A methionine-bearing helical surface, edged by charged and polar side chains and a glycine-rich loop, poses a chemical problem: how can a binder cover the greasy parts without burying polar groups that lack partners? Here the surface belongs to programmed cell death protein 5, and the binder is a nanobody. Every structure and every effect on binding below comes from computation, not experiment.

Target: MADDELEAIRAKRMAELQQQMGGGEASQHREQQEEMKRRESEMKNQMLSQILDQQARARLNSIALVKPEKAKMVEGMLIQMASKGQLGGKIGDAQLVSMV

Starting nanobody: QVQLVESGGGPVEAGGSLRLSCAASGRNPYTAEMAWFRQAPGKEREFLSVLNWFIGSTSIADSVKGRFTMSRDPAKITVYLQMNGLKPEDTAVYYCAASRGISLSPEKAPEGYDDWGQGTQVTVSS

The two are predicted to dock like this:
């Protein structure tokens, strides 16, 4: 869901850069795309750390190891609720378990 | 650090429409939330809408719900505010703001935003 939109944005940006650059600098474009992906992941992780307390974050990480698609779904739901102002504070471990 | 540039403001007749744009740029143009605020002379800044960049979700203030919508261009770090059914009381300077974090409060306060544009004037004549 959100990862698919972000990948589309990255792919479009890379194509624009390749059109603007002369001379086959494809390795520099790949390096730039990887840096963009890293920064986007860092910002997602920062948002989740604002939304979840430490115990809930650790549980979500554990879920991601076993059921990565379910973890992605929960991450998206948490960010959506936070962006719409539907959370009253950080989400604790018990509350996260009830959402899984 | 993000540089924000608003555009699309100007004069418009009551009942008309305008679309505002806000483009993010700079060495690190990445942002978690982008928001629109407005400020009429002598009044406090008023929250209008916020978009979460990663999931594309939006939230609109009740005062303008049904008339204003927020969207983004997925190929750019750019957000839009579509304003329909404009009224003289919509006359204000409209500001774009960005934050690297996310606010948990239902009221998105100006203090939660790290970077601000210079604003674009919208003037609605009767």
């Amino acid at each position: 869901m959100a990862d698919d939109e972000l990948e589309a944005i990255r792919a479009k940006r890379m194509a624009e850069l390749q059109q603007q650059m002369g001379g086959g600098e494809a390795s520099q474009h790949r390096e730039q795309q990887e840096e963009m992906k890293r920064r986007e992941s860092e910002m997602k992780n920062q948002m989740l750390s604002q939304i979840l307390d430490q115990q809930a974050r650790a549980r979500l990480n554990s879920i991601a190891l076993v059921k990565p698609e379910k973890a992605k779904m929960v991450e998206g739901m948490l960010i959506q609720m936070a962006s719409k102002g539907q959370l009253g504070g950080k989400i604790g471990d018990a509350q996260l378990v009830s959402m899984v | 650090q993000v540089q924000l540039v608003e555009s699309g403001g100007g004069p418009v007749e009551a009942g008309g429409s305008l679309r505002l744009s806000c483009a993010a740029s700079g060495r690190n143009p990445y942002t978690a939330e982008m928001a629109w605020f407005r400020q009429a002379p002598g009044k406090e800044r008023e929250f209008l809408s916020v978009l979460n960049w990663f999931i594309g979700s939006t939230s609109i203030a009740d005062s303008v719900k049904g008339r204003f919508t927020m969207s983004r261009d997925p190929a750019k770090i750019t957000v839009y505010l579509q304003m329909n059914g404009l009224k003289p009381e919509d006359t204000a300077v409209y500001y774009c703001a960005a934050s690297r974090g996310i606010s948990l409060s239902p009221e998105k306060a100006p203090e939660g935003y790290d970077d601000w544009g210079q604003g674009t004037q919208v003037t609605v004549s009767s």

Numbering runs sequentially along each chain. Mutations are always in the nanobody, and each variant is built on and compared with the template, the best design so far.

## Variant 1

Problem: The starting design has no reliable pose, so its contacts are unknown. How would Thr31→Asp in CDR1 + Phe54→Thr + Ile55→Phe in CDR2 change its engagement with the target?

Solution: They weaken predicted engagement. Adding a charge and moving the aromatic ring yields no dependable pose to interpret.

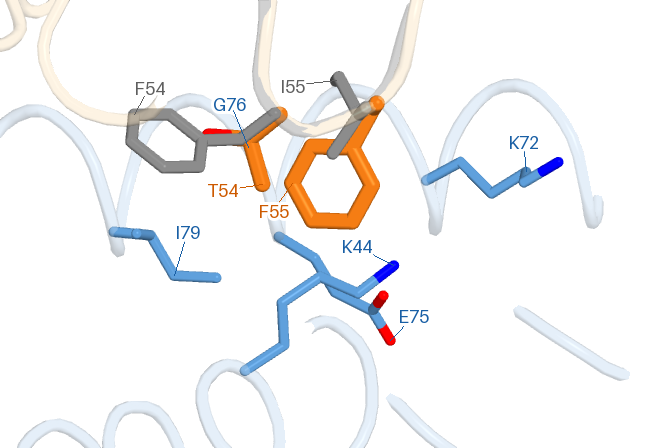
Phe54→Thr + Ile55→Phe near target Lys44 and Ile79, with the old binder overlaid on the new pose; old side chains are gray, new ones orange and target residues blue. Here and below, any dashes link polar atoms that lie close in one sampled model; the text follows the consensus of the predictions, so the two can differ.

## Variant 2

Problem: Would Ser103→Ile + Lys108→Val, at two CDR3 positions without known contacts, be a step backward?

Solution: Yes, predicted binding worsens. The loop is greasier, but the binder's placement remains uncertain.

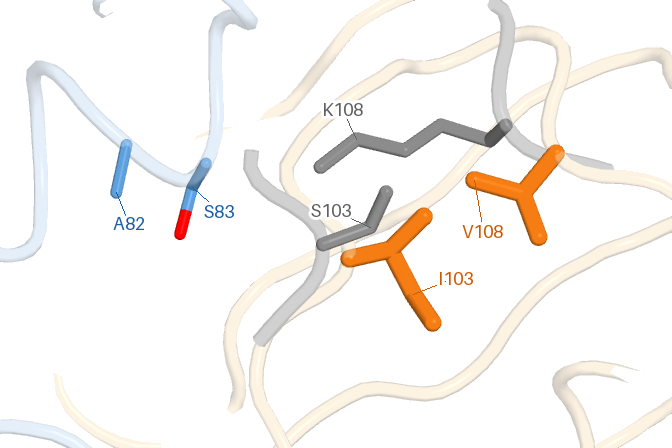
Ser103→Ile + Lys108→Val with target Ala82 and Ser83.

## Variant 3

Problem: Thr31→Ser + Asn52→Ser + Ser105→Gly trims one residue in each CDR, none with established contacts. Keep, cut, or indifferent?

Solution: Cut; computed binding worsens. Again, no trustworthy pose shows why.

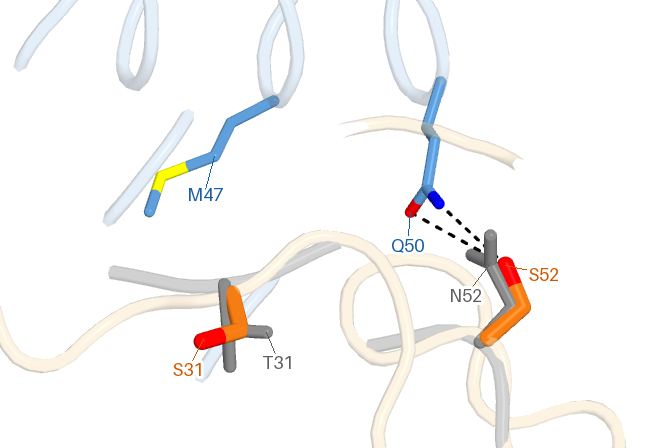
Thr31→Ser + Asn52→Ser near target Met47 and Gln50, with the old binder overlaid on the new pose.

## Variant 4

Problem: How would Ala32→Ile in CDR1 + Phe54→Leu in CDR2, neither with known partners, change engagement?

Solution: They strengthen predicted engagement, and this becomes the template. A credible pose appears, with Ile32 against target Met43, Gln46 and Met47, and Leu54 against target Leu6, Glu40, Lys44 and Met47. The branched aliphatic groups probably nest well among the flexible methionines, though their contributions cannot be separated.

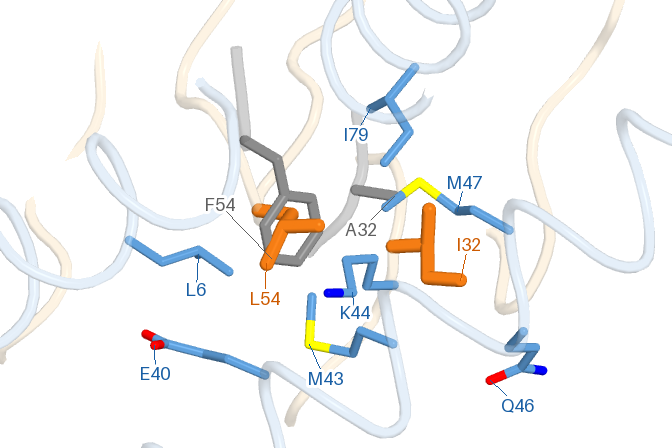
Ala32→Ile + Phe54→Leu around target Met43, Lys44 and Met47.

## Variant 5

Problem: Beside Leu54's patch, Asn52 rests on target Ser83, Trp53 grazes target Met43, and CDR3's Pro106 grazes target Gly85. Would Asn52→Met + Trp53→His + Leu54→Trp + Pro106→His be a step backward?

Solution: Yes, predicted binding worsens sharply, and the pose becomes unreliable. Tryptophan may be too bulky for leucine's place, but any of the four could be responsible.

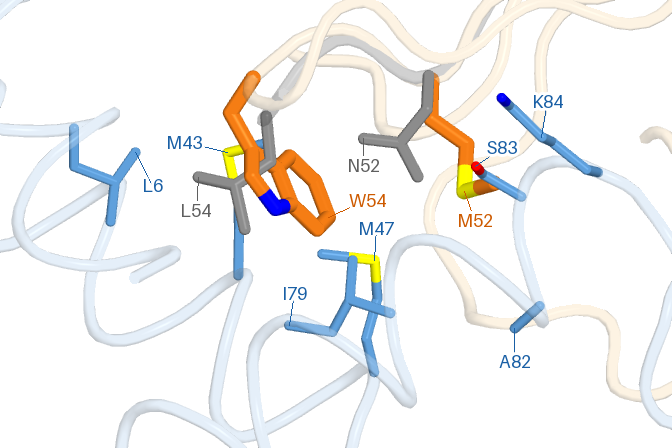
Asn52→Met + Leu54→Trp overlaid on the earlier pose, near target Met43, Met47 and Ser83.

## Variant 6

Problem: CDR1's Tyr30 brushes target Arg39. CDR3's Leu104 lies against target Gly89 and Lys90 and forms a backbone-to-backbone hydrogen bond with target Gly88. What is the call on Tyr30→Gly + Leu104→Phe?

Solution: Cut; modelled binding worsens. With no dependable pose, neither the lost ring nor the added one can be blamed.

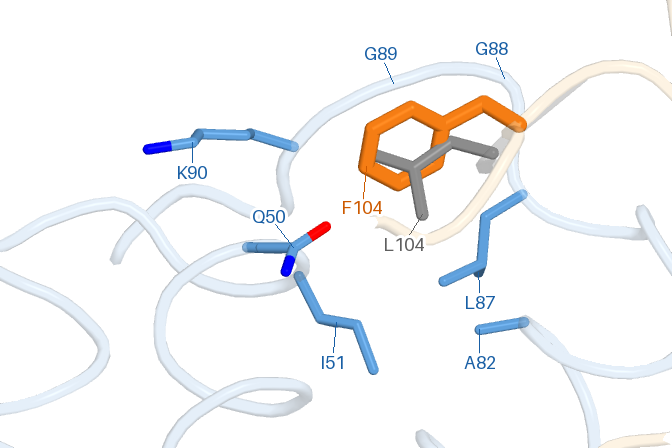
Leu104→Phe beside target Leu87, Gly88, Gly89 and Lys90.

## Variant 7

Problem: Asn52 contacts target Ser83, and the backbone of CDR3's Arg100 hydrogen-bonds to target Gln46. How would Asn52→Gly + Arg100→Ile change engagement?

Solution: Predicted engagement weakens greatly, leaving no clear pose. Glycine's flexibility or isoleucine's branching might disturb the loop shapes.

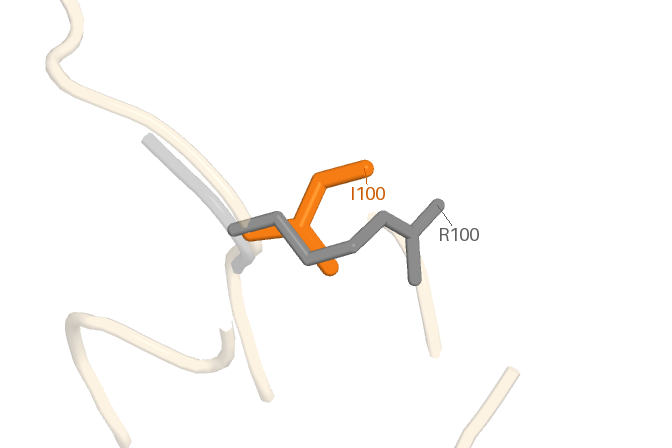
Arg100→Ile overlaid on the earlier pose, with no target residue close enough to draw.

## Variant 8

Problem: Thr31 skims target Met43, Asn52 meets target Ser83, and Leu104 holds the target's Gly88–Lys90 loop. Would Thr31→Ile + Asn52→Trp + Leu104→Phe be a step backward?

Solution: Yes, a large one in the prediction. The pose loses definition, so contacts cannot explain the result.

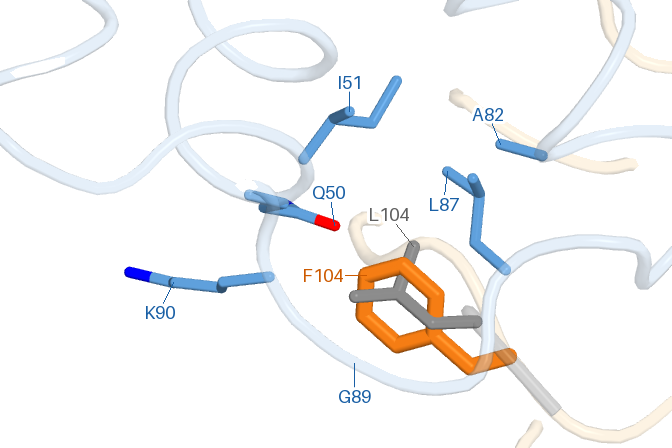
Leu104→Phe near target Leu87, Gly89 and Lys90.

## Variant 9

Problem: CDR1's Asn28 and Thr31 lightly touch target Arg39 and Met43, respectively, while Asn52 sits on target Ser83. Keep or cut Asn28→Lys + Thr31→Leu + Asn52→His?

Solution: Cut; computed binding is far worse, with no reliable pose. Repulsion between Lys28 and target Arg39 is one possible cause.

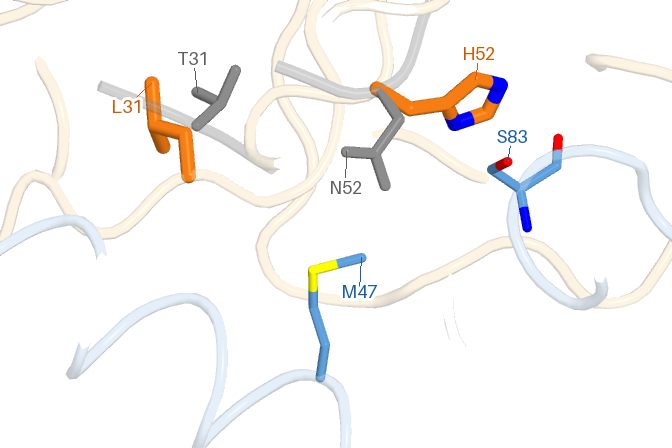
Thr31→Leu + Asn52→His with target Met47 and Ser83.

## Variant 10

Problem: Asn52 contacts target Ser83, Ile55 covers target Ile79 and Gln80, and Leu104 holds the target loop. CDR3's Ala109 has no steady partner. How would Asn52→Trp + Ile55→Pro + Leu104→Phe + Ala109→Arg change engagement?

Solution: They strengthen predicted engagement, giving a new template with a shifted pose. Trp52 packs against target Ser83, which Pro55 just reaches, and Arg109 finds no lasting partner. Phe104 spans target Leu87 through Lys90, without the backbone hydrogen bond. Binder Tyr30 and Trp53 settle onto target Met43, framework Ile77 meets target Arg39, and binder Ile102 leaves target Ser83.

Trp52 and Phe104 also appear in variant 8, so their value seems to depend on context; proline may reshape CDR2 to accommodate them.

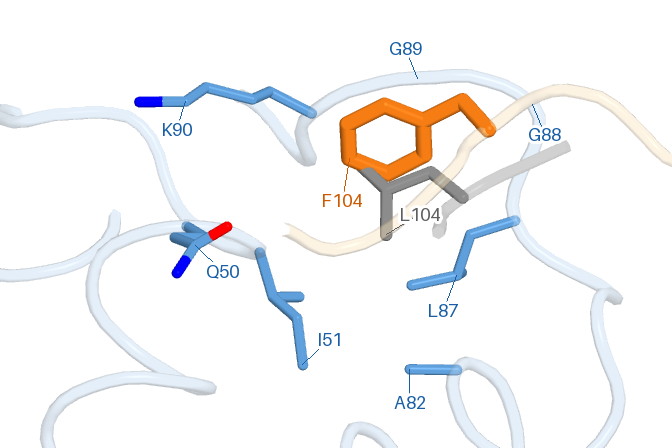
Leu104→Phe against target Leu87, Gly88, Gly89 and Lys90.

## Variant 11

Problem: Leu54 contacts target Glu40, Met43, Lys44 and Met47, and Phe104 covers the target loop. Would Leu54→Tyr + Phe104→Leu be a step backward?

Solution: Yes, predicted binding worsens. Tyr54 trades both methionines for target Ile79, and Leu104 retains only target Gly89. Binder Tyr30 gains a hydrogen bond to target Arg39, while binder Ile77 loses hold of that arginine. Poorer packing at either mutated position could explain the decline.

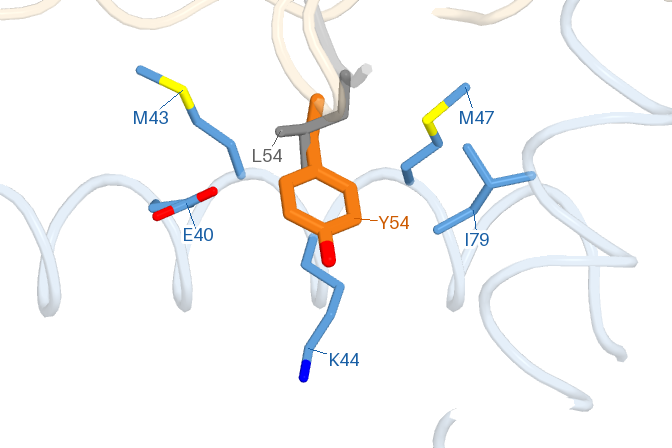
Leu54→Tyr among target Glu40, Met43, Lys44, Met47 and Ile79.

## Variant 12

Problem: Tyr30 leans on target Arg39, Glu42 and Met43, and CDR2's Ser57 hydrogen-bonds to the backbone of target Ser83. What is the call on Tyr30→Ser + Ser57→Thr?

Solution: Keep; predicted binding improves, and this becomes the template. Ser30 hydrogen-bonds to target Gln46, Thr57 hydrogen-bonds to target Ser83, and binder Ile32 gains packing against target Met43. Removing the ring may let CDR1 seat better, although threonine could also contribute.

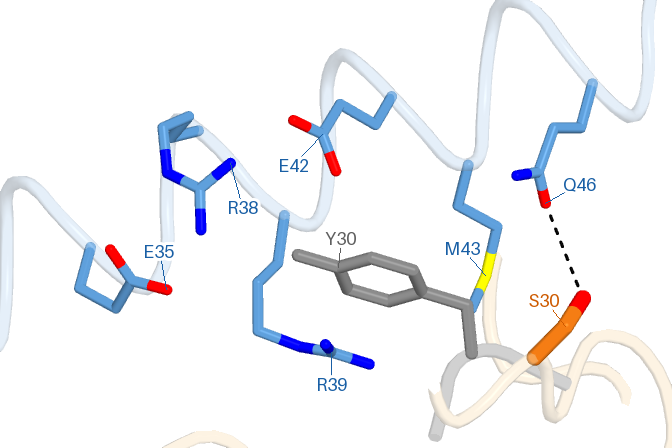
Tyr30→Ser near target Arg39, Glu42, Met43 and Gln46.

## Variant 13

Problem: Ile32 bridges target Met43 and Met47, while CDR3's Gly101 brushes target Gln50. How would Ile32→Val + Gly101→Leu change engagement?

Solution: They weaken modelled engagement severely. Val32 touches target Gln46 and Met47 but misses Met43, and Leu101 still only brushes target Gln50. Target Gln46 exchanges its hydrogen bond with binder Ser30 for one with binder Arg100's backbone. Valine may be too short to cover both methionines.

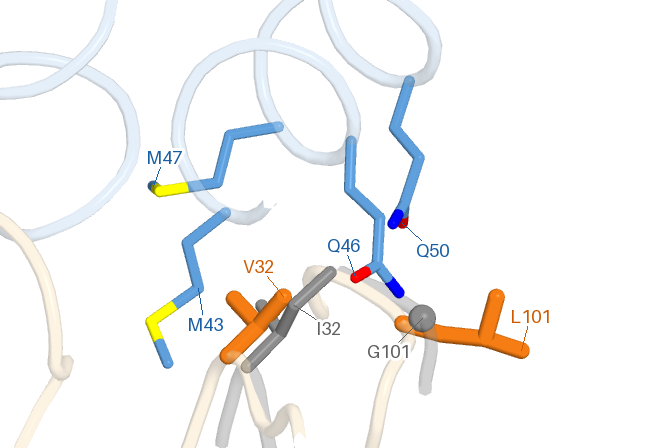
Ile32→Val + Gly101→Leu with target Met43, Gln46, Met47 and Gln50.

## Variant 14

Problem: CDR1's Pro29 grazes target Arg39, Thr57 hydrogen-bonds to target Ser83, and Phe104 covers target Leu87 through Gly89. Would Pro29→Gly + Thr57→Ile + Phe104→Tyr be a step backward?

Solution: Yes, predicted binding falls steeply and the pose becomes uncertain. Isoleucine lacks threonine's hydrogen-bonding hydroxyl, but a looser CDR1 or tyrosine's added hydroxyl could matter too.

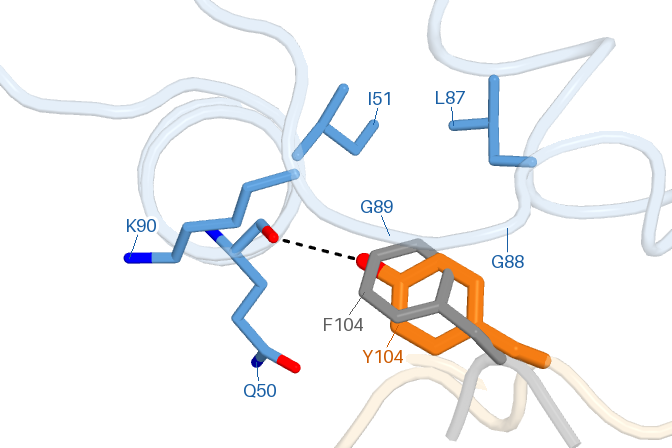
Phe104→Tyr beside target Leu87, Gly88 and Gly89.

## Variant 15

Problem: Pro29 and Gly101 skim target Arg39 and Gln50, respectively, and Ile32 bridges the methionines. CDR3's Ile102 contacts target Met47, Gln50 and Ile51, its backbone hydrogen-bonding to that glutamine. Keep or cut Pro29→Trp + Ile32→Leu + Gly101→Lys + Ile102→Tyr?

Solution: Cut; computed binding is much worse. Trp29 reaches target Glu42, Leu32 adds target Gln46, and Lys101 remains marginal. Tyr102 keeps the old contacts and adds packing and a hydrogen bond at target Ala82. However, binder Ser30, Trp52 and Leu54 lose target Gln46, Ser83 and Glu40, respectively, suggesting that added bulk unseats neighbors.

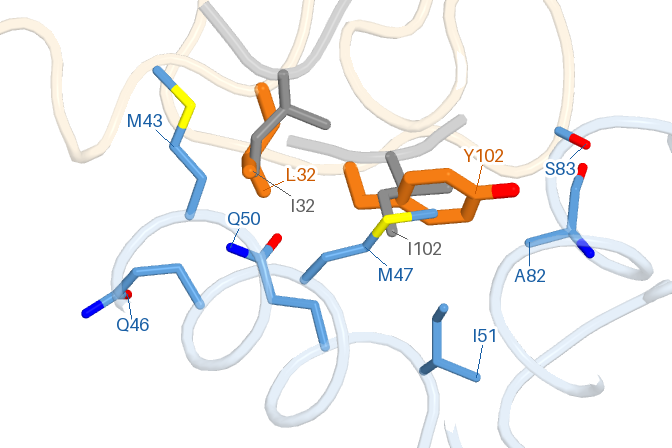
Ile32→Leu + Ile102→Tyr among target Met43, Met47, Gln50 and Ala82.

## Variant 16

Problem: Ser30 hydrogen-bonds to target Gln46. Arg100's backbone hydrogen-bonds to target Gln50, which Gly101 brushes. How would Ser30→Gly + Arg100→Ser + Gly101→Arg change engagement?

Solution: They strengthen predicted engagement, making this the template. Gly30 has no steady contact, Ser100 preserves the backbone bond, and Arg101 only skims target Gln50. These contacts do not explain the gain, though Ser30's hydrogen bond appears dispensable.

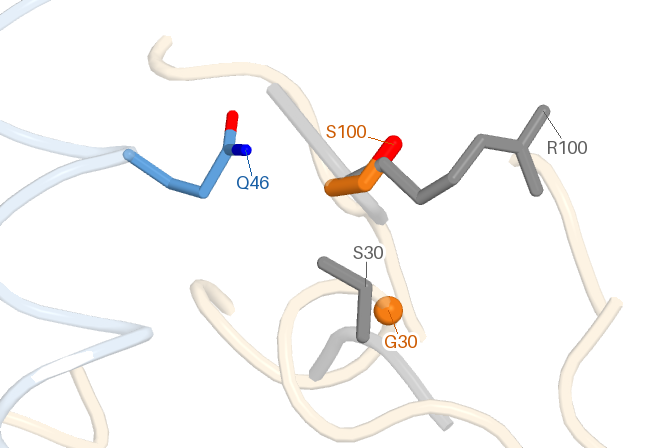
Ser30→Gly + Arg100→Ser with target Gln46.

## Variant 17

Problem: Thr31 lightly touches target Met43, and Phe104 lies along target Leu87, Gly88 and Gly89. Would Thr31→Asp + Phe104→His be a step backward?

Solution: Yes, predicted binding worsens greatly. Asp31 forms a salt bridge with target Arg39, and binder Pro55 and Pro106 gain target Gln80 and Ser83, respectively, but His104 loses target Gly88. The smaller, more polar ring may cover the loop poorly, or desolvating aspartate may cost more than its salt bridge returns.

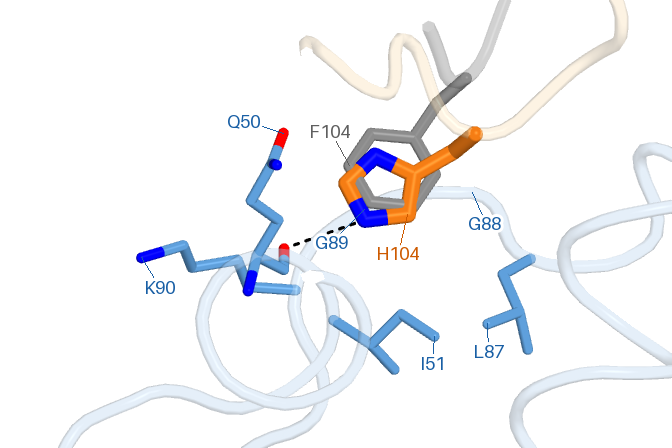
Phe104→His beside target Leu87, Gly88 and Gly89.

## What this target wants

The best design is variant 16, which also carries forward changes from variants 4, 10 and 12. It has a confidently modelled interface and far better predicted binding than the start.

Final nanobody: QVQLVESGGGPVEAGGSLRLSCAASGRNPGTIEMAWFRQAPGKEREFLSVLWWLPGTTSIADSVKGRFTMSRDPAKITVYLQMNGLKPEDTAVYYCAASSRISFSPEKRPEGYDDWGQGTQVTVSS

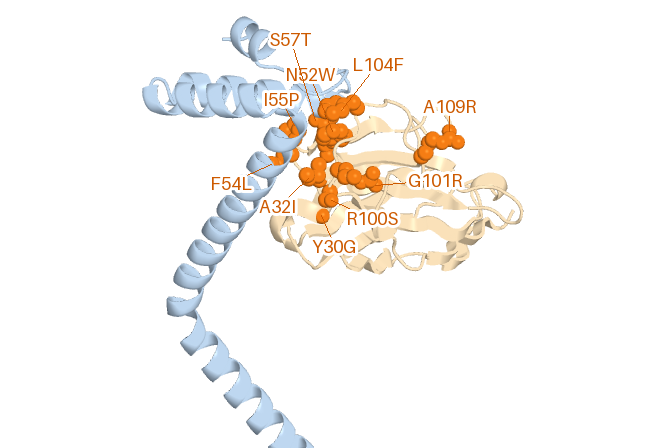
The final complex, with the target pale blue, the binder pale orange and side chains that differ from the start as orange spheres.

The predictions favor hydrophobic coverage of target Met43 and Met47. Binder Ile32 and Leu54 touch both, supported by Trp53 on the first and Trp52 and Ile102 on the second. They also favor a nonpolar ring, Phe104, along target Leu87 through Gly89, and a small residue at binder position 30.

Around this core, the modelled hydrogen bonds run from binder Asn28 to target Arg39, from binder Thr57 to target Ser83, and from the backbones of binder Ser100 and Ile102 to target Gln50.

The predictions discourage aromatics at binder position 54, a shorter side chain at 32, polar rings at 104 and replacing Thr31, although each was tried only alongside other mutations. An extra hydrogen bond or salt bridge is no assurance of better computed binding, particularly when existing packing is lost.